A tyrosine just inside the N terminus of actin-related protein 2/3 complex subunit 3 marks this binding site, where loop residues adjoin helices bearing acidic and aromatic side chains. The binder is a nanobody. All structures and effects described here are predictions from models, and none has been checked by experiment.

Target sequence: MPAYHSTFLTEESADNRIVGNIVLLPIHSKFRGPAYTPEQEYDIVEEVLDLFRANSFFKNFDINGPADRLLIYGILFVSDCLSKLNKSVNYKEAVKVLNNLSLDSFSLPGDIGFPLNSYFQPPANRNEADLLRSYLQQFRQELADRLLSRIYAGDESTPSKYWLAFTKRRFMNTSL

Starting nanobody: EVQLVESGGGLVQAGGSLRLSCVASGIDVKEELLAWYRQPPGNERDWVATIVGRRLDYADSVKGRFTVSRDNAKNTLYLQMNSLEPEDTATYYCWDLFNEIWGQGTLVTVSS

Numbering is sequential along each chain and follows no antibody scheme. The tyrosine, target Tyr4, initially touches binder Leu33, Thr50 and Asp57. Every replacement is made in the binder, and each variant is compared with the reference, the best design so far.

## Variant 1: E32F and R54L

Together, E32F in CDR1 and R54L in CDR2 are predicted to destabilize the complex strongly. In the reference, binder Glu32 only grazes target Tyr162, while Arg54 lies against target Tyr42 and forms a salt bridge with Glu46. Leucine cannot pair with that charge, which may contribute, but the variant has no reliable pose to inspect.

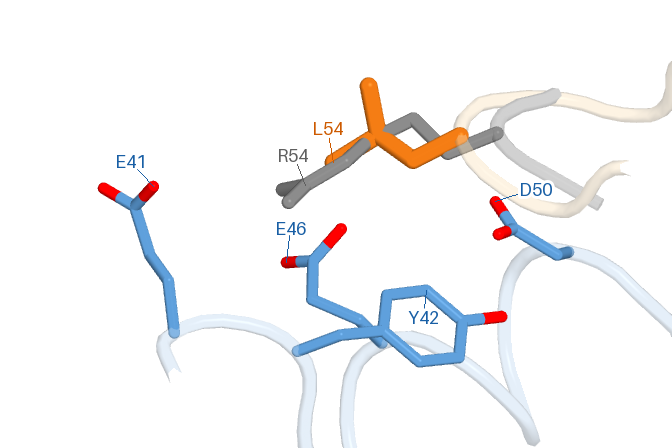
R54L near target Glu41, Tyr42, Glu46 and Asp50, with the old side chain gray, the new one orange and the target's residues blue. Here and below, any dashes link polar atoms that lie close in one sampled model; the discussion ignores those that don't recur across predictions.

## Variant 2: E32D and L97I

Computed binding goes down with E32D and the CDR3 replacement L97I. Binder Leu97 normally rests against target Met1 and Phe57. Both changes keep the chemical class, so side-chain length or branching may matter, although the variant's placement is too uncertain to say where.

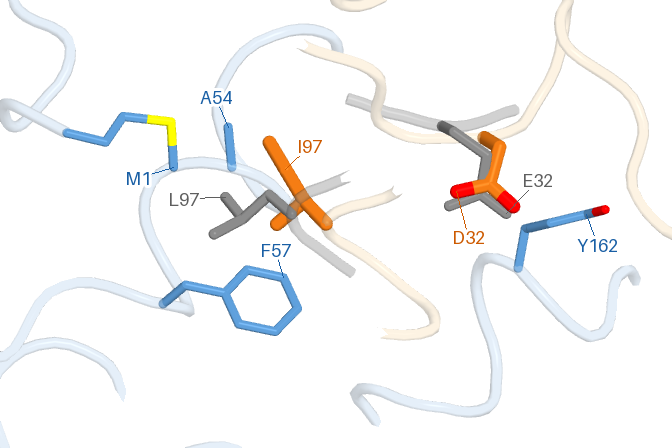
L97I and E32D with target Met1, Ala54, Phe57 and Tyr162.

## Variant 3: R55T and L97Y

The pair R55T and L97Y is predicted to be neutral, and the reference stays. Binder Arg55, in CDR2, forms a salt bridge with target Glu47 and a hydrogen bond to the His5 backbone, whereas the short threonine only brushes this region. The binder shifts, bringing its Tyr97 onto target Phe58 and its Glu31 and Glu32 into salt bridges with target Arg150 and Arg53. These gains may offset the losses.

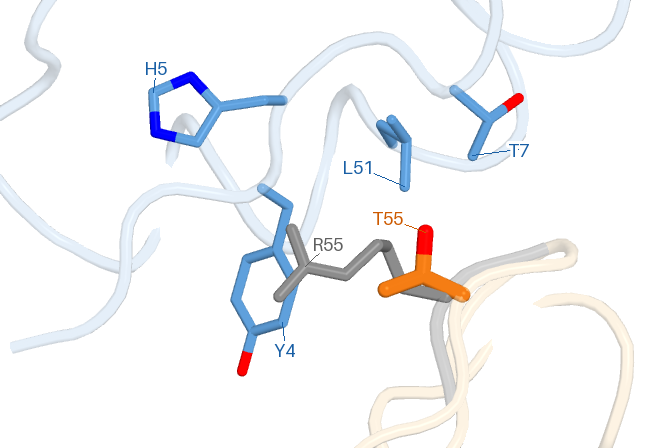
R55T near target Tyr4, His5, Thr7 and Leu51, with the old binder laid onto the new pose.

## Variant 4: D28F and G53N

Combining D28F with G53N is predicted to be strongly deleterious. Binder Asp28 in CDR1 and Gly53 in CDR2 make only glancing contact with target Tyr162 and Asp50, respectively. The larger side chains may not fit, but no dependable pose emerges, and such light contacts do not explain the loss.

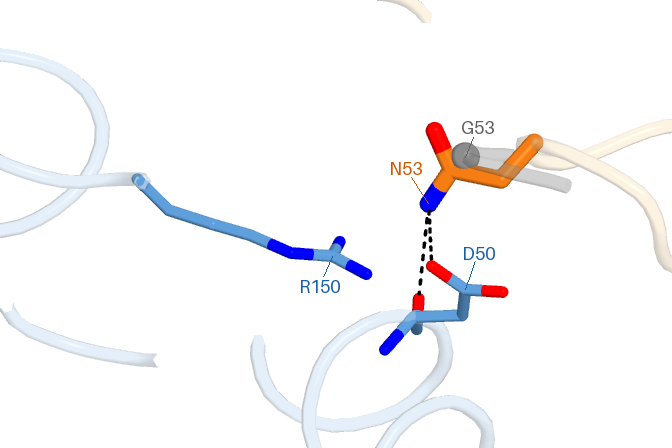
G53N with target Asp50 and Arg150.

## Variant 5: E31G and D57P

With E31G and D57P, computed binding goes down sharply. In the reference, binder Glu31 leans on target Tyr162 and uses its backbone to hydrogen-bond to target Arg53, while binder Asp57 touches target Tyr4. Glycine loosens a backbone and proline constrains it, so altered loop shapes are a plausible cause, though the variant cannot be placed with confidence.

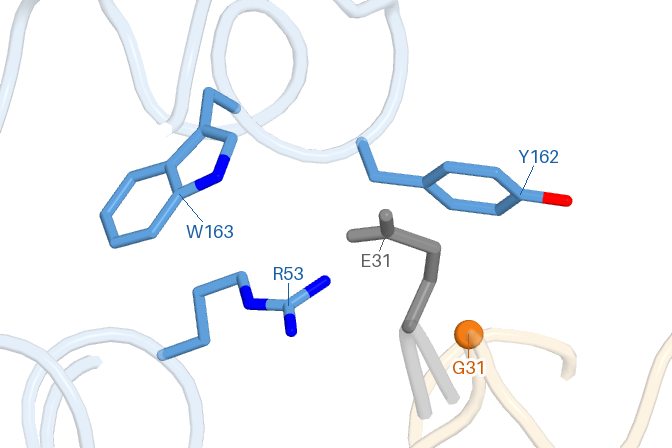
E31G with target Arg53, Tyr162 and Trp163.

## Variant 6: T50Y and R55L

The CDR2 replacements T50Y and R55L are predicted to destabilize the complex. Binder Tyr50 touches target Met1 and Tyr4 but lacks the threonine's hydrogen bond to Tyr4. Binder Leu55 meets target Tyr42 and Leu51, giving up the links to His5 and Glu47. The new nonpolar contact apparently fails to repay the lost polar interactions.

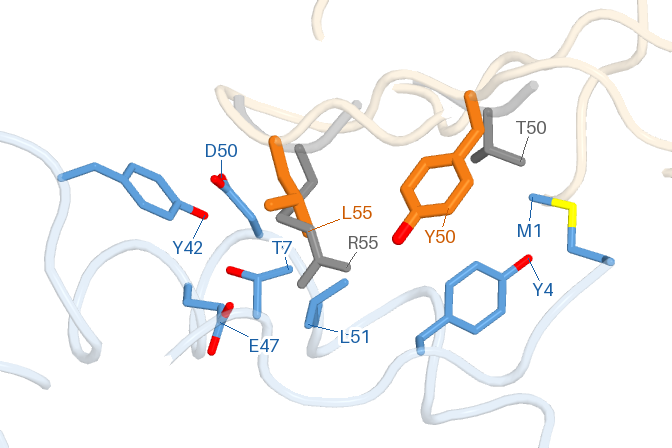
R55L and T50Y among target Met1, Tyr4, Tyr42, Glu47 and Leu51.

## Variant 7: R55Y and E100L

Computed binding goes up with R55Y and E100L, and this variant becomes the reference. Binder Tyr55 loses the salt bridge but keeps the hydrogen bond to the target His5 backbone, lies along Thr7, Glu47, Asp50 and Leu51, and adds a hydrogen bond from its own backbone to target Asp50. In CDR3, Glu100 grazes target Phe57, whereas Leu100 has no lasting contact. Binder Arg54 also gains a salt bridge with target Glu41. The tyrosine's fit is suggestive, but neither replacement is tested alone.

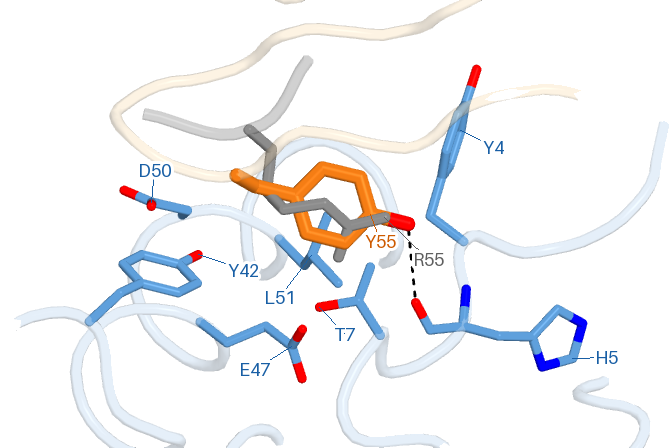
R55Y among target His5, Thr7, Glu47, Asp50 and Leu51.

## Variant 8: V52H and Y55K

Introducing V52H and Y55K is predicted to be highly deleterious, and no trustworthy pose results. In the reference, binder Val52 sits against target Asp50, which binder Tyr55 also contacts. Histidine may crowd that spot, and lysine lacks the ring's broad surface. A positive charge at position 55 does not rescue this combination.

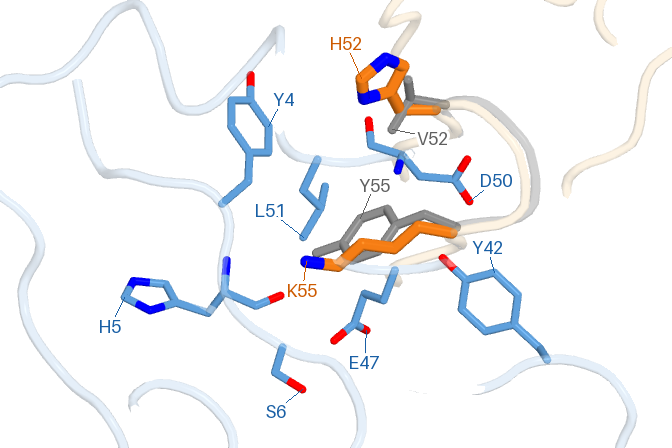
Y55K and V52H near target His5, Glu47, Asp50 and Leu51, with the variant laid onto the earlier design's pose.

## Variant 9: Y55R and L97Q

Y55R and L97Q together are predicted to stabilize the complex, and both are carried forward. Binder Arg55 regains its salt bridge with target Glu47 while holding the His5 backbone. Where binder Leu97 rests on target Tyr4 and Ala54, Gln97 touches target Met1 and hydrogen-bonds to the Ala54 backbone. The bond from binder Thr50 to target Tyr4, lost in variant 7, returns. This reference differs from the start only by L97Q and E100L, so its advantage over the start belongs to that pair.

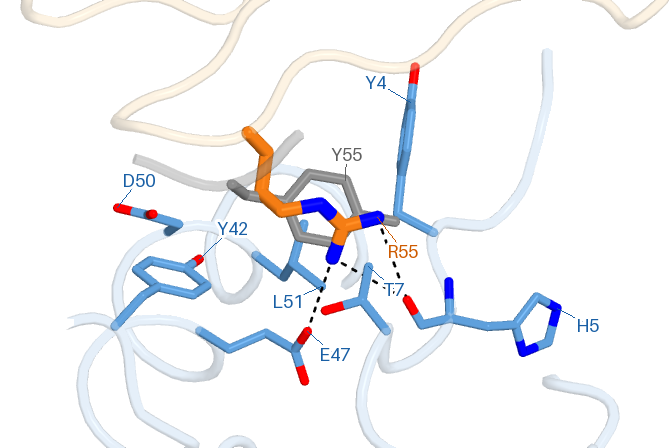
Y55R among target His5, Thr7, Tyr42, Glu47, Asp50 and Leu51.

## Variant 10: V52I and R55W

For V52I with R55W, computed binding goes down. Binder Ile52 makes fuller contact with target Asp50, and Trp55 keeps the hydrogen bond to the target His5 backbone. However, the salt bridge to target Glu47 disappears and binder Thr50 loses its hold on target Tyr4. The added bulk may unsettle the neighbouring CDR2 contacts.

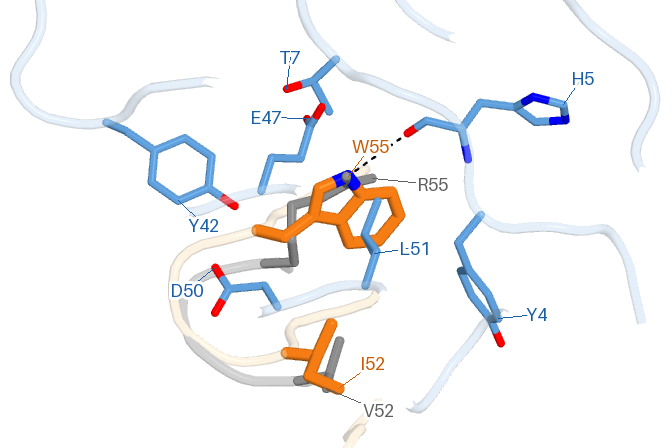
R55W and V52I with target Tyr4, His5, Glu47, Asp50 and Leu51.

## Variant 11: R55Q and D57E

R55Q plus D57E is predicted to destabilize the complex severely. Glutamine removes the charge that pairs with target Glu47, and glutamate lengthens a side chain that rests on target Tyr4. Either could be responsible, and the modelled arrangement is too uncertain to distinguish them.

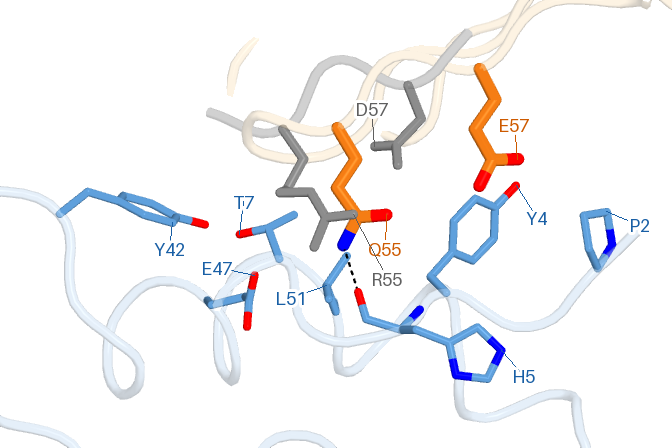
R55Q and D57E with target Pro2, Tyr4, His5 and Glu47.

## Variant 12: Q97L and N99Q

The CDR3 replacements Q97L and N99Q are predicted to be strongly deleterious. Binder Leu97 touches target Phe57 but loses the glutamine's contact with Met1 and its hydrogen bond to the Ala54 backbone. Binder position 99 has no persistent target contact in either form. The lost bond is a plausible cause, though an effect of Gln99 on loop shape cannot be excluded.

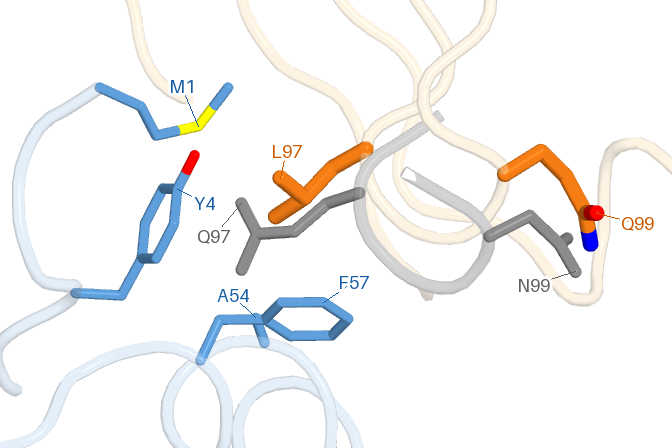
Q97L and N99Q with target Met1, Tyr4, Ala54 and Phe57.

## Variant 13: I27V and E32I

The CDR1 replacements I27V and E32I are predicted to be beneficial, and both enter the reference. The old side chains only skim target Tyr162, whereas Val27 and Ile32 both settle against it. Binder Phe98 trades contact with target Arg53 for Tyr162 and Ala165, and binder Gln97 gains a hydrogen bond to the target Arg53 backbone. A more nonpolar surround probably suits the Tyr162 ring, although the two contributions cannot be separated.

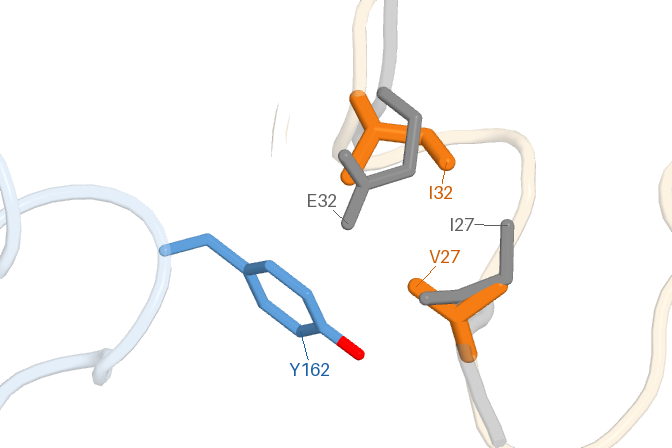
E32I and I27V beside target Tyr162.

## Variant 14: V52A and F98G

Computed binding goes down steeply with V52A and F98G. Binder position 52 touches the target only lightly before and after. Binder Phe98, however, lies against target Tyr162, Ala165 and Phe166, and glycine offers just a backbone hydrogen bond to target Arg169. Binder Asp28 also loses its hydrogen bond to target Tyr162, and Ile32 its contact with that residue, suggesting that the phenyl ring helps organize this cluster.

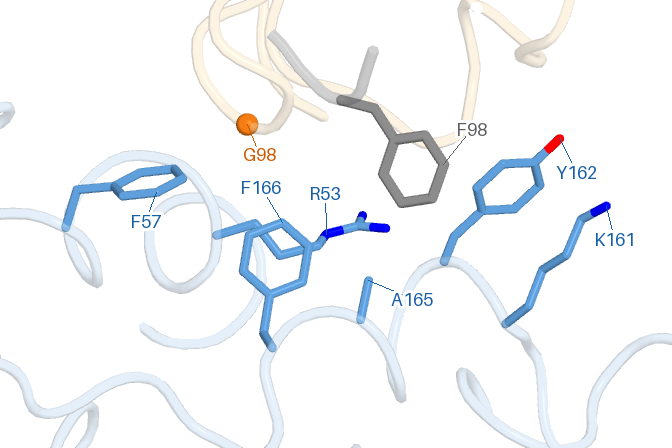
F98G with target Arg53, Phe57, Tyr162, Ala165 and Phe166.

## Variant 15: D28E and R55L

D28E with R55L is predicted to destabilize the complex greatly. Binder Asp28 lies against target Tyr162 and bonds to it through its backbone, while Glu28 makes no stable contact. Binder Leu55 touches target Tyr4 and Thr7 without the arginine's links to His5 and Glu47. The binder shifts, and its Leu33 contact and Thr50 hydrogen bond with target Tyr4 are lost, perhaps because two anchors weaken at once.

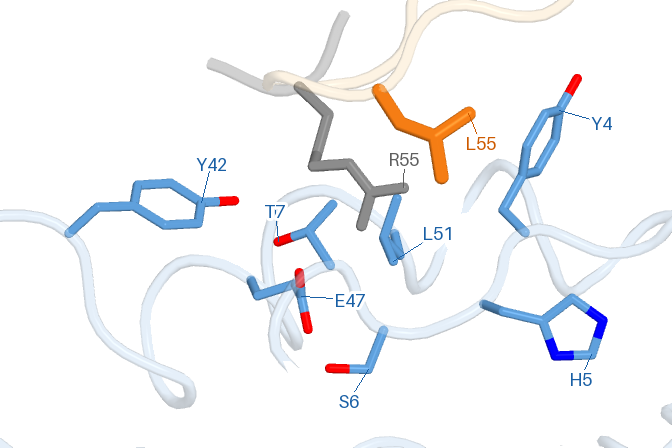
R55L among target Tyr4, His5, Thr7, Tyr42, Glu47 and Leu51.

## The resulting design

Variant 13 is the best overall. It carries I27V, E32I, L97Q and E100L, its computed binding is far better than that of the start, and its interface is modelled with confidence.

Final sequence: EVQLVESGGGLVQAGGSLRLSCVASGVDVKEILLAWYRQPPGNERDWVATIVGRRLDYADSVKGRFTVSRDNAKNTLYLQMNSLEPEDTATYYCWDQFNLIWGQGTLVTVSS

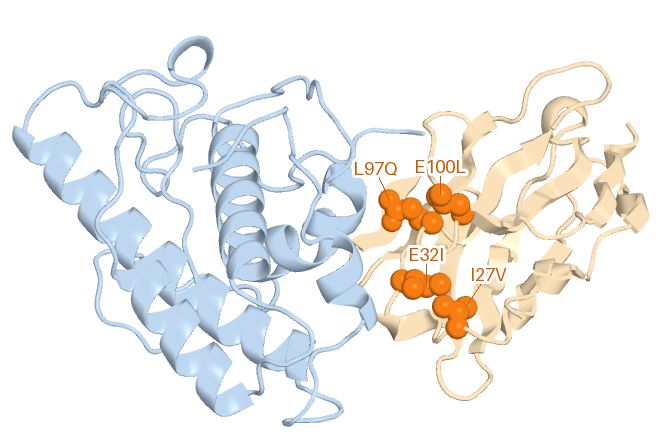
The whole final complex, with the target pale blue, the binder pale orange and side chains that differ from the start as orange spheres.

## What the predictions favor

Because replacements come in pairs, preferences at single positions are inferences. Around target Tyr162, the predictions favor branched nonpolar side chains at binder positions 27 and 32 and an aromatic ring at 98, with binder Asp28 and Glu31 supplying backbone hydrogen bonds. At binder position 97 they favor glutamine, which can bond to the target backbone at Arg53 or Ala54. Binder Leu100 has no demonstrated contact role.

Facing the target's acidic patch, they favor binder Arg54 and Arg55, paired with target Glu41 and Glu47. Position 55 appears to want both length and a donor for the target His5 backbone. Tyrosine can also serve, but the tryptophan variant shows that this bond is no guarantee. Target Tyr4 is held by binder Leu33, Thr50 and Asp57, while binder Trp47 and Trp95 cover target Pro2 and Met1.

The changes to avoid, each disfavored as part of a pair, include added bulk at binder positions 28, 50, 52 and 53, leucine at 54 or 55, lysine or glutamine at 55, proline or glutamate at 57, and glycine at 31 or 98.